# Side-chain substitutions in an antibody against PqqD

The target was PqqD, the peptide chaperone of pyrroloquinoline quinone biosynthesis, from Pseudomonadota.

Target sequence: MFRWEESQQAYVLMYPEGIVKLNTTAGEILTRCNGTNTVDDIVHQLSKLFSEQPEFIEPRVHQFLEVCHGKGWIQPQS

The binder was an antibody Fv of 233 residues, made of a heavy and a light variable domain.

Starting sequences: VH: QVQLVQSGAEVKKPGSSVKVSCKASGGTLSDYVIHWVRQAPGQGLEYLGYIMPDYDMANYNEKFKGRVTITADKSTSTAYMELSSLRSEDTAVYYCARERFTISPGGFDYWGQGTMVTVSS VL: DVVMTQSPLSLPVTLGQPASISCRSSQSVQISSGGSILYWFQQRPGQSPRRLIYKISTRASGVPDRFSGSGSGTDFTLKISRVEAEDVGVYYCMQDQKTPYTFGQGTKLEIK

Predicted structure:
């Protein structure tokens, strides 16, 4: 389960093995993994949010999505 | 002030392994990517791979896949690089460098002092 | 792998004169929007590398404004407007768009 945790002032993932505290960057990427956004959609939304060129953001998004896939955090129906 | 402090020089025989440490003194590994780079004597820089300690996820240069293992211990703020099946061409200074995991790239802002690994028979 | 090719490999320069180092990538490392991410590092004799430039043209903190980076596509340049004695060392470009990350061969800057 992914949510903002007020007591920790951070995004968190909760699963049977425990809690993973996410930094702001990881949280903003996961928030946009909604089943309808493409990677390109995520990159452009973050480009606008952080005032940074998409080509500088895209490798970071791919890097974190690779983590999410390897850890099984992203599911098709989430 | 953050420093990356690496373990001391090592002399190894061919076929053995070496494990180099990189400690974030005055800081933490949380929110960081730790990179490893080497430099053979008189040669240029060569990238080995990285780890994201928060997620225990590593990525390796395919040239070294199977011989290099990169790990981290967040409780001691220390990253490790282990290179196995050592050969004479692995003689090099091994560096760690850090990158804060933020939306905009801008890593390699701090480098360790380097660890000389000499492989000789 | 993306091959980064620097020229010149040896660069003797008179103090106070400009210096220019070229870095060329074997392929453009563009994803959806174009562009490349390129670093420049300085390694003084006996020291660890130091970041000078990232994101092609952004100077790292504490780097003098006589250093500038430029370029696009496959061609990138580091310029030093007025070389000082402390600038002696080897300069490397690096790309981090495609794994494995790769460095140029290095350019040794010397005072003649």
């Amino acid at each position: 389960m992914f949510r903002w945790e007020e007591s920790q002032q951070a995004y968190v993932l909760m699963y049977p093995e425990g809690i993973v505290k996410l930094n702001t960057t990881a949280g903003e990427i996961l928030t946009r993994c909604n089943g309808t956004n493409t990677v390109d959609d995520i990159v452009h939304q973050l480009s606008k949010l952080f005032s940074e060129q998409p080509e500088f953001i895209e490798p970071r998004v791919h890097q974190f999505l690779e983590v999410c896939h390897g850890k099984g955090w992203i599911q098709p129906q989430s | 002030q953050v420093q990356l402090v690496q373990s001391g020089a090592e002399v190894k025989k061919p076929g053995s392994s070496v494990k180099v440490s990189c400690k974030a003194s005055g800081g933490t590994l949380s929110d960081y990517v730790i990179h490893w780079v080497r430099q053979a004597p008189g040669q240029g820089l060569e990238y080995l791979g990285y780890i994201m300690p928060d997620y225990d996820m590593a990525n390796y240069n395919e040239k070294f896949k199977g011989r290099v293992t990169i790990t981290a211990d967040k409780s001691t703020s220390t990253a490790y690089m282990e290179l196995s099946s050592l050969r004479s061409e692995d003689t090099a200074v091994y560096y760690c460098a850090r990158e804060r995991f933020t939306i905009s790239p801008g890593g390699f802002d701090y480098w360790g002092q380097g660890t000389m690994v000499t492989v000789s028979s | 792998d993306v091959v980064m090719t620097q020229s010149p490999l040896s660069l003797p320069v008179t103090l106070g004169q400009p210096a220019s180092i070229s870095c060329r990538s074997s392929q453009s490392v563009q994803i959806s929007s174009g562009g490349s991410i390129l670093y420049w590092f300085q390694q003084r004799p006996g020291q660890s590398p130091r970041r000078l430039i990232y994101k092609i043209s952004t100077r790292a903190s504490g780097v003098p404004d006589r250093f500038s980076g430029s370029g696009s596509g496959t061609d990138f340049t580091l310029k030093i407007s007025r070389v000082e004695a402390e600038d002696v060392g080897v300069y490397y470009c690096m790309q981090d768009q495609k794994t494995p990350y790769t460095f140029g061969q290095g350019t040794k800057l010397e005072i003649k």

Residues are numbered sequentially along each chain, not by an antibody scheme. The site on the target was mostly helical. It mixed hydrophobic residues such as L46, F50, F56, F64 and V67 with charged and polar ones such as E52, E58, R60 and Q63.

Every structure described here was a computed model, and whether a substitution strengthened, weakened or preserved binding was likewise calculated rather than measured. Each step was made on the best design up to that point, called the parent sequence. The starting design could not be placed on the target with confidence.

## 1. Heavy F101→P

Heavy F101, in CDR-H3, was replaced by proline. Without a reliable starting pose, its contacts were unknown. Predicted binding of the target deteriorated, and the starting design remained the parent sequence.

The variant had no reliable pose either. Proline restricts the backbone and lacks an amide hydrogen, which may have suited this loop poorly.

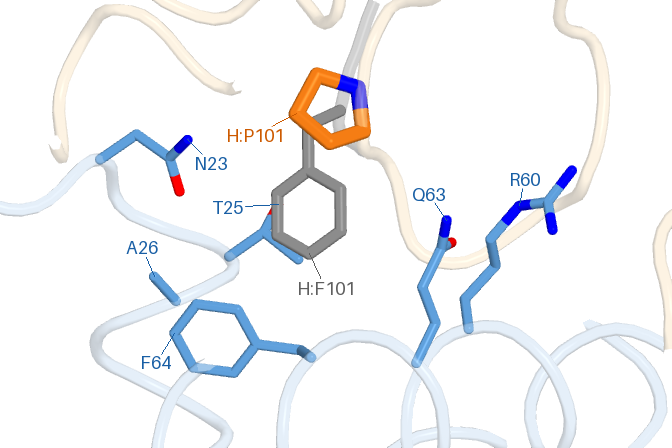
Heavy F101→P near target T25, R60 and F64, with the old side chain in gray, the new one in orange and the target's residues in blue. These views use one predicted model apiece and draw its polar contacts as dashes; the description keeps to bonds found in a majority of the models.

## 2. Light S32→V and light K55→W

Light S32 in CDR-L1 became valine and light K55 in CDR-L2 became tryptophan. Neither old residue had assignable contacts. Modelled engagement of the target waned, and the pair was dropped.

Both substitutions made the surface more hydrophobic, but the placement stayed uncertain, so no contact could explain the loss.

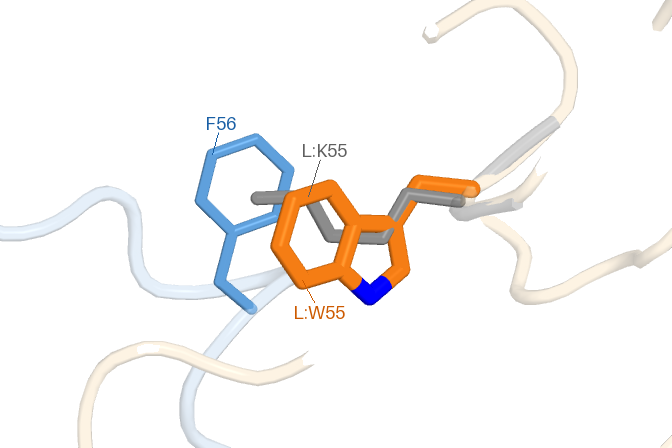
Light K55→W beside target F56, with the earlier binder superimposed on the variant's pose.

## 3. Heavy V33→L and light D96→Q

Heavy V33 in CDR-H1 became leucine and light D96 in CDR-L3 became glutamine, again with the old contacts unknown. The pair was predicted to boost affinity greatly, and both substitutions entered the parent sequence.

The complex now had a credible pose, although heavy L33 only grazed target R60 and Q63 and light Q96 made no consistent contact. A longer aliphatic side chain or the removal of a negative charge may have helped the loops settle, but the two effects could not be separated.

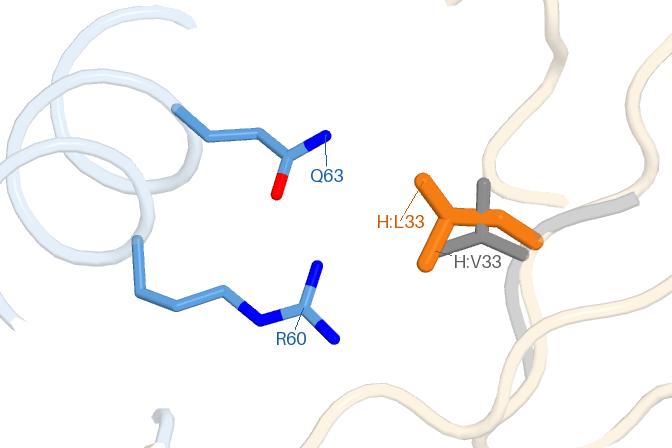
Heavy V33→L beside target R60 and Q63.

## 4. Heavy I103→E and heavy S104→D

Adjacent CDR-H3 residues became glutamate and aspartate. Heavy I103 had lain against target T25, L46, F50 and I57, with a backbone hydrogen bond to T25, while heavy S104 had touched and hydrogen-bonded to target E52. Afterwards, computed affinity was far lower, and the variant was discarded.

A reliable pose was no longer found. Plausibly, one carboxylate was forced into a hydrophobic patch and the other was repelled by target E52, though either could have dominated.

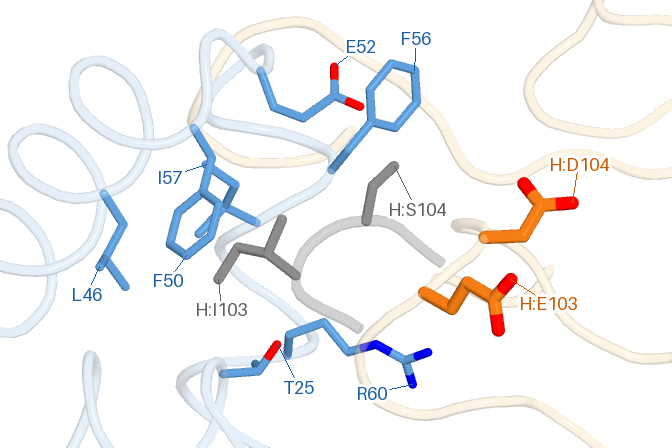
Heavy I103→E and S104→D, overlaid on the earlier design's pose, near target T25, L46, F50, E52 and I57.

## 5. Light P100→R

Light P100 in CDR-L3, which had no persistent contact with the target, became arginine. This binder was predicted to outbind the parent sequence and replaced it.

The arginine made no persistent contact either. Elsewhere, heavy I103 reached target I29, light I56 met target F56, and the backbones of light S36 and target E55 formed a hydrogen bond, while heavy Y50 lost its hydrogen bond to target Q63. The benefit was probably indirect, perhaps a resettling of the loops once proline was gone.

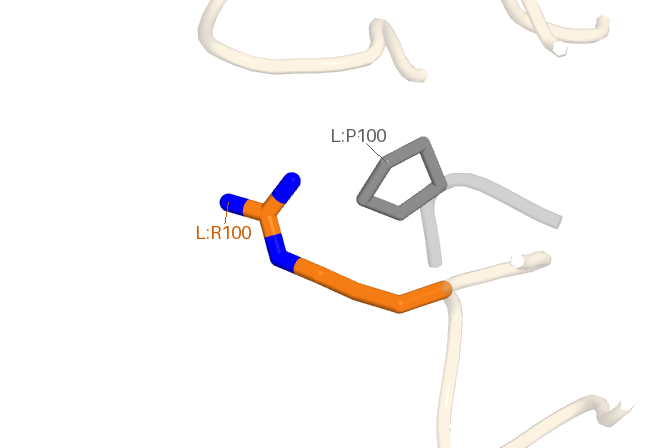
Light P100→R, with no target residue near enough to be drawn.

## 6. Light T99→I

Light T99 in CDR-L3, which rested against target Q63, became isoleucine. Predicted binding remained comparable, and threonine was kept.

Isoleucine touched target E66 as well as Q63. Apparently neither the hydroxyl nor the extra hydrocarbon mattered much against these polar side chains.

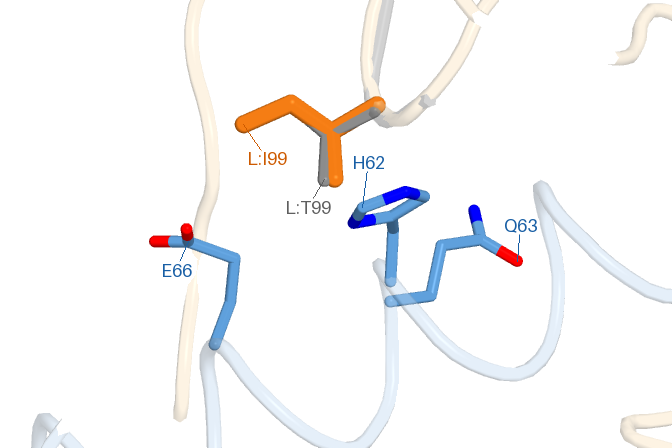
Light T99→I near target H62, Q63 and E66.

## 7. Heavy F101→E

Heavy F101 became glutamate. The phenylalanine had contacted target T25, R60 and F64 and made a backbone hydrogen bond to T25. Modelled engagement persisted essentially unchanged, so the parent sequence stood.

Glutamate kept the backbone bond and the R60 contact and added a hydrogen bond to target N23. Among other shifts, heavy N59 gained a hydrogen bond to target E66, while heavy I103 lost packing against target T25 and L46. New polar contacts may have offset the lost packing.

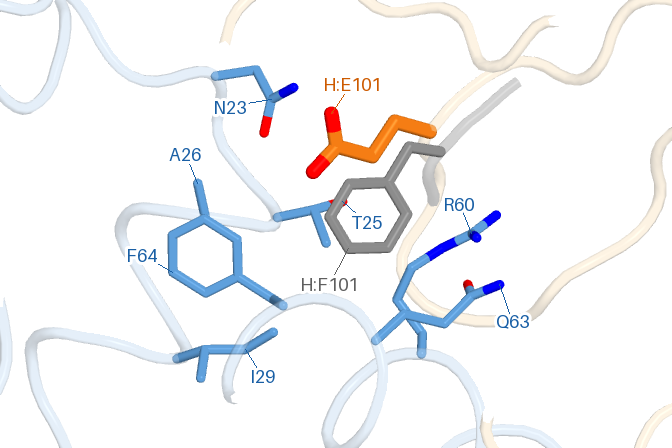
Heavy F101→E among target N23, T25, R60 and F64.

## 8. Heavy F101→V and light I37→L

Heavy F101, with those same contacts, became valine, and light I37 in CDR-L1, which lay against target F56 and P59, became leucine. The pair severely compromised predicted affinity and was rejected.

Valine only brushed target N23, T25 and R60, whereas leucine retained the isoleucine's partners. Light S32 gained hydrogen bonds to target E58, but light S36 lost its backbone bond to target E55. Valine may have supplied neither the ring's packing nor glutamate's polar reach, yet a rearranged CDR-L1 could also have been responsible.

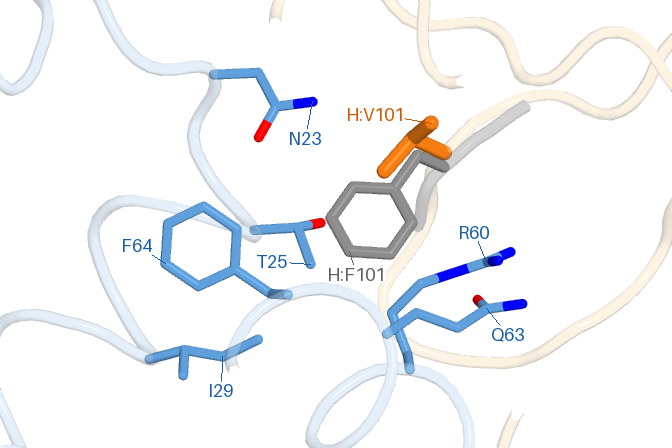
Heavy F101→V near target N23, T25, R60 and F64.

## 9. Light K98→S

Light K98 in CDR-L3, which leaned on target H62, became serine. Computed affinity was about the same afterwards, and lysine stayed.

Serine still reached H62, and neighbouring light T99 picked up target E66. The length and charge of lysine therefore seemed dispensable.

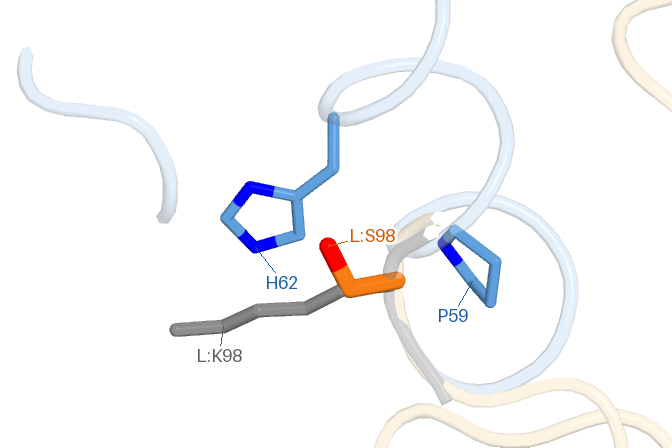
Light K98→S beside target P59 and H62.

## 10. Heavy R100→A and light K98→G

Heavy R100 in CDR-H3, in marginal contact with target R60, became alanine, and light K98, against target H62, became glycine. The variant matched the parent sequence in predicted binding and was not adopted.

Alanine made a backbone hydrogen bond to target R60, glycine only skimmed target P59, H62 and Q63, and heavy I103 lost touch with target I29. Neither long basic side chain appeared essential, although opposing effects could have cancelled.

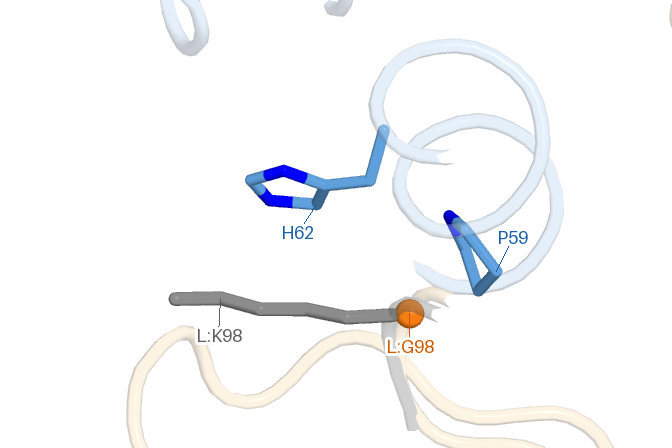
Light K98→G beside target P59 and H62.

## 11. Light G34→F

Light G34 in CDR-L1, which scarcely reached target E58, became phenylalanine. Predicted binding improved, and the substitution was carried forward.

The new residue lay against target D40, V43, H44, P54, E55 and E58, with a backbone hydrogen bond to E58, as light S33 now also had. Heavy F101 gained target A26 and light T99 gained target H62. In exchange, the backbone bonds from heavy F101 to target T25 and from light S36 to target E55 disappeared, as did the contact of heavy I103 with target I29. The ring probably paid for these losses by covering surface that glycine had left open, including valine, proline and the carbon stems of acidic side chains.

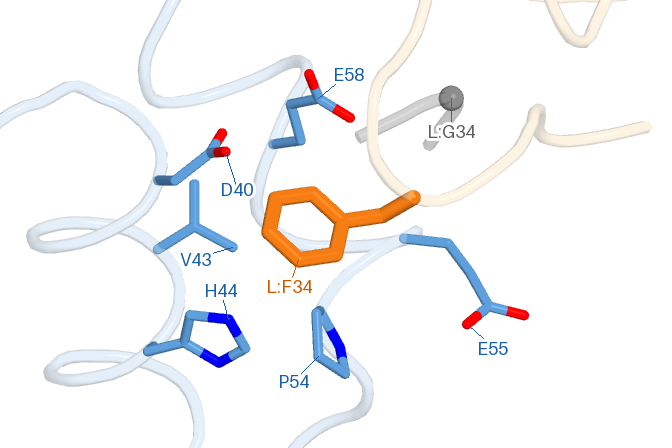
Light G34→F among target D40, V43, H44, P54, E55 and E58, with the earlier binder superimposed on the variant's pose.

## 12. Heavy T102→A and light K55→Y

Heavy T102 in CDR-H3, which made a backbone hydrogen bond to target R60, became alanine. Light K55, which formed a salt bridge with target E52 and touched F56, became tyrosine. Computed engagement held about level, and neither substitution was kept.

Alanine preserved the backbone bond, and tyrosine stayed against F56 without the salt bridge. Nearby, heavy I103 exchanged target L46 for E52. Aromatic packing may have compensated for the ion pair, or the ion pair may have been worth little.

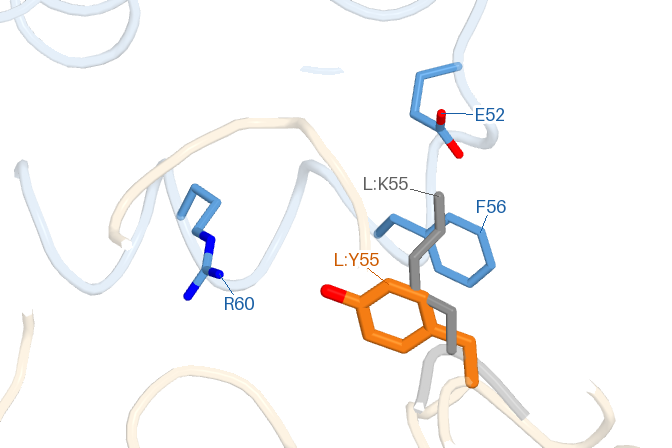
Light K55→Y near target E52, F56 and R60.

## 13. Heavy Y55→E

Heavy Y55 in CDR-H2 became glutamate. The tyrosine had sat against target V20, L22, F64, V67 and W73, with a backbone hydrogen bond to K71. The substitution was predicted to compromise affinity, and tyrosine was retained.

Glutamate kept the backbone bond but no longer reached target V20 or L22. The likely cost was poorer coverage of a hydrophobic patch, together with a charge placed where water would have been displaced.

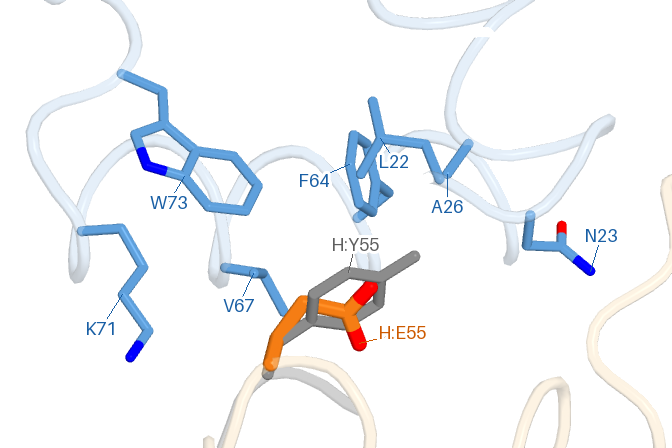
Heavy Y55→E among target L22, F64, V67, K71 and W73.

## 14. Heavy P105→A

Heavy P105 in CDR-H3, in contact with target F56 and R60, became alanine. Expected affinity was much the same, and proline stayed.

Alanine gave up that packing but formed a backbone-to-backbone hydrogen bond with target F56. Heavy Y50 and F101 also lost contact with target Q63 and F64, respectively. Unlike proline, alanine has an amide hydrogen to donate, and the new bond may have balanced the losses.

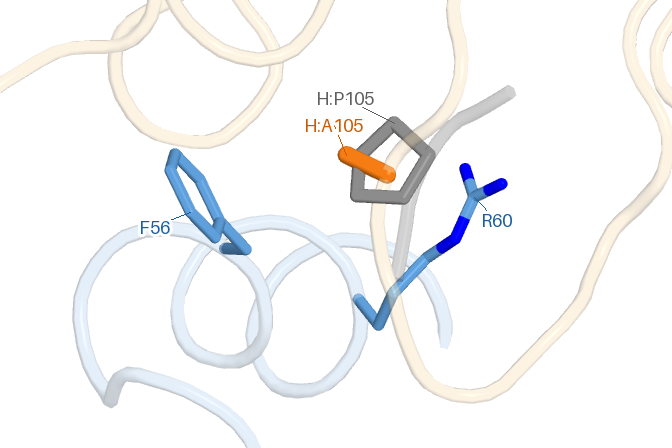
Heavy P105→A beside target F56 and R60.

## 15. Heavy Y50→F

Heavy Y50 in CDR-H2, which rested on target Q63, became phenylalanine. This binder was predicted to match the parent sequence, which was left as it was.

The ring touched target Q63 and V67. The hydroxyl seemed to contribute little, consistent with its hydrogen bond having already disappeared in step 5.

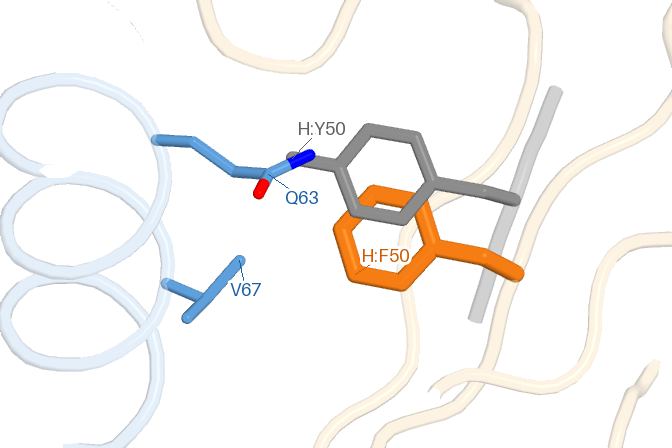
Heavy Y50→F beside target Q63 and V67.

## 16. Heavy M57→Y

Heavy M57 in CDR-H2, lying along target V67 and K71, became tyrosine. Modelled binding remained comparable, and the substitution was set aside.

Tyrosine kept target V67 and traded K71 for E66, to which light T99 also gained a hydrogen bond. This looked like an even exchange along the helix.

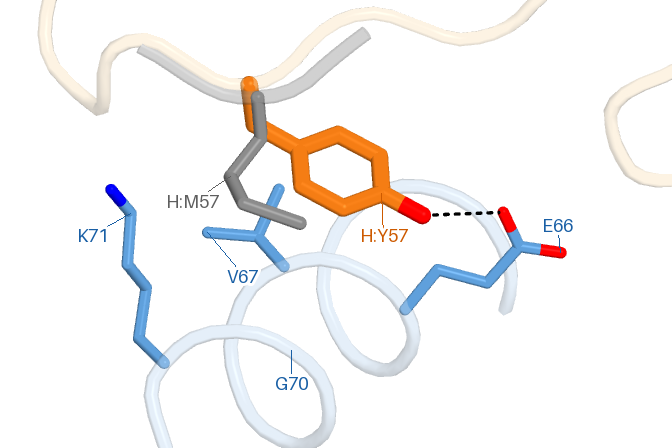
Heavy M57→Y near target E66, V67, G70 and K71.

## 17. Heavy F101→W

Heavy F101 became tryptophan. In this parent sequence it had contacted target T25, A26, R60 and F64, with a backbone hydrogen bond to N23. Predicted engagement persisted without clear change, and phenylalanine remained.

Tryptophan kept those packing partners and hydrogen-bonded to target Q63, but touched N23 without the backbone bond. The site evidently had room for a larger ring, whose gains and losses may have cancelled.

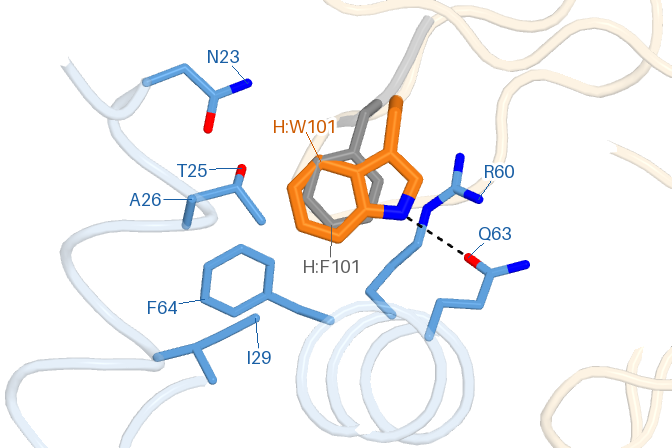
Heavy F101→W among target N23, T25, A26, R60, Q63 and F64.

## 18. Heavy M57→L

Heavy M57, still against target V67 and K71, became leucine. The substitution was computed to spare affinity without raising it, and it was not taken up.

Like tyrosine, leucine contacted target E66 and V67. Covering V67 with some nonpolar surface seemed sufficient here, whatever the shape.

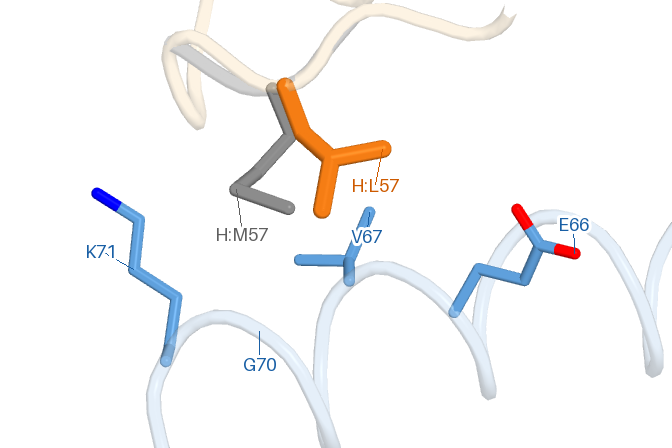
Heavy M57→L near target E66, V67, G70 and K71.

## The resulting design and the target's preferences

The best design was the one made in step 11, carrying heavy V33→L and light G34→F, D96→Q and P100→R. It was predicted to bind far better than the starting design, and its interface was modelled with confidence.

Final sequences: VH: QVQLVQSGAEVKKPGSSVKVSCKASGGTLSDYLIHWVRQAPGQGLEYLGYIMPDYDMANYNEKFKGRVTITADKSTSTAYMELSSLRSEDTAVYYCARERFTISPGGFDYWGQGTMVTVSS VL: DVVMTQSPLSLPVTLGQPASISCRSSQSVQISSFGSILYWFQQRPGQSPRRLIYKISTRASGVPDRFSGSGSGTDFTLKISRVEAEDVGVYYCMQQQKTRYTFGQGTKLEIK

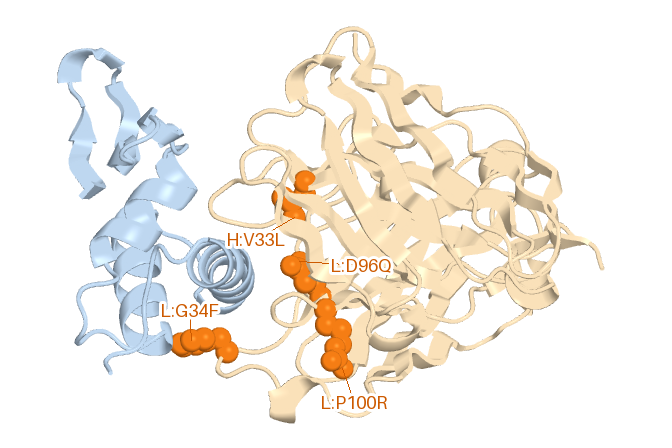
The whole final complex, with the target in pale blue, the binder in pale orange and the side chains that differ from the start as orange spheres.

The predictions favored large nonpolar side chains on separate patches of the target: heavy Y55 over target V20, L22, F64, V67 and W73, heavy I103 against target L46, F50 and I57, and light F34 against target V43, H44 and P54. CDR-H3 also held target R60 through a salt bridge from heavy E99 and backbone hydrogen bonds from heavy R100 and T102, while the small, neutral heavy S104 bonded to target E52. Heavy L33 with light Q96, tested only as a pair, and light R100 were favored despite little direct contact.

Heavy 101 accepted phenylalanine, tryptophan or glutamate, all able to reach well out from the loop. Heavy 50 took either aromatic ring tried, and heavy 57 took varied side chains that covered target V67. Heavy 100, 102 and 105 and light 98 and 99 also tolerated substitution, with no predicted gain.

The predictions disfavored glutamate at heavy 55, paired acids at heavy 103 and 104, and valine at heavy 101 combined with leucine at light 37. In the starting design, where the pose was uncertain, they also disfavored proline at heavy 101 and light V32 combined with light W55. Overall, they favored a binder that covered the target's hydrophobic patches, complemented target R60, and kept negative charge out of the positions that packed most fully against nonpolar residues.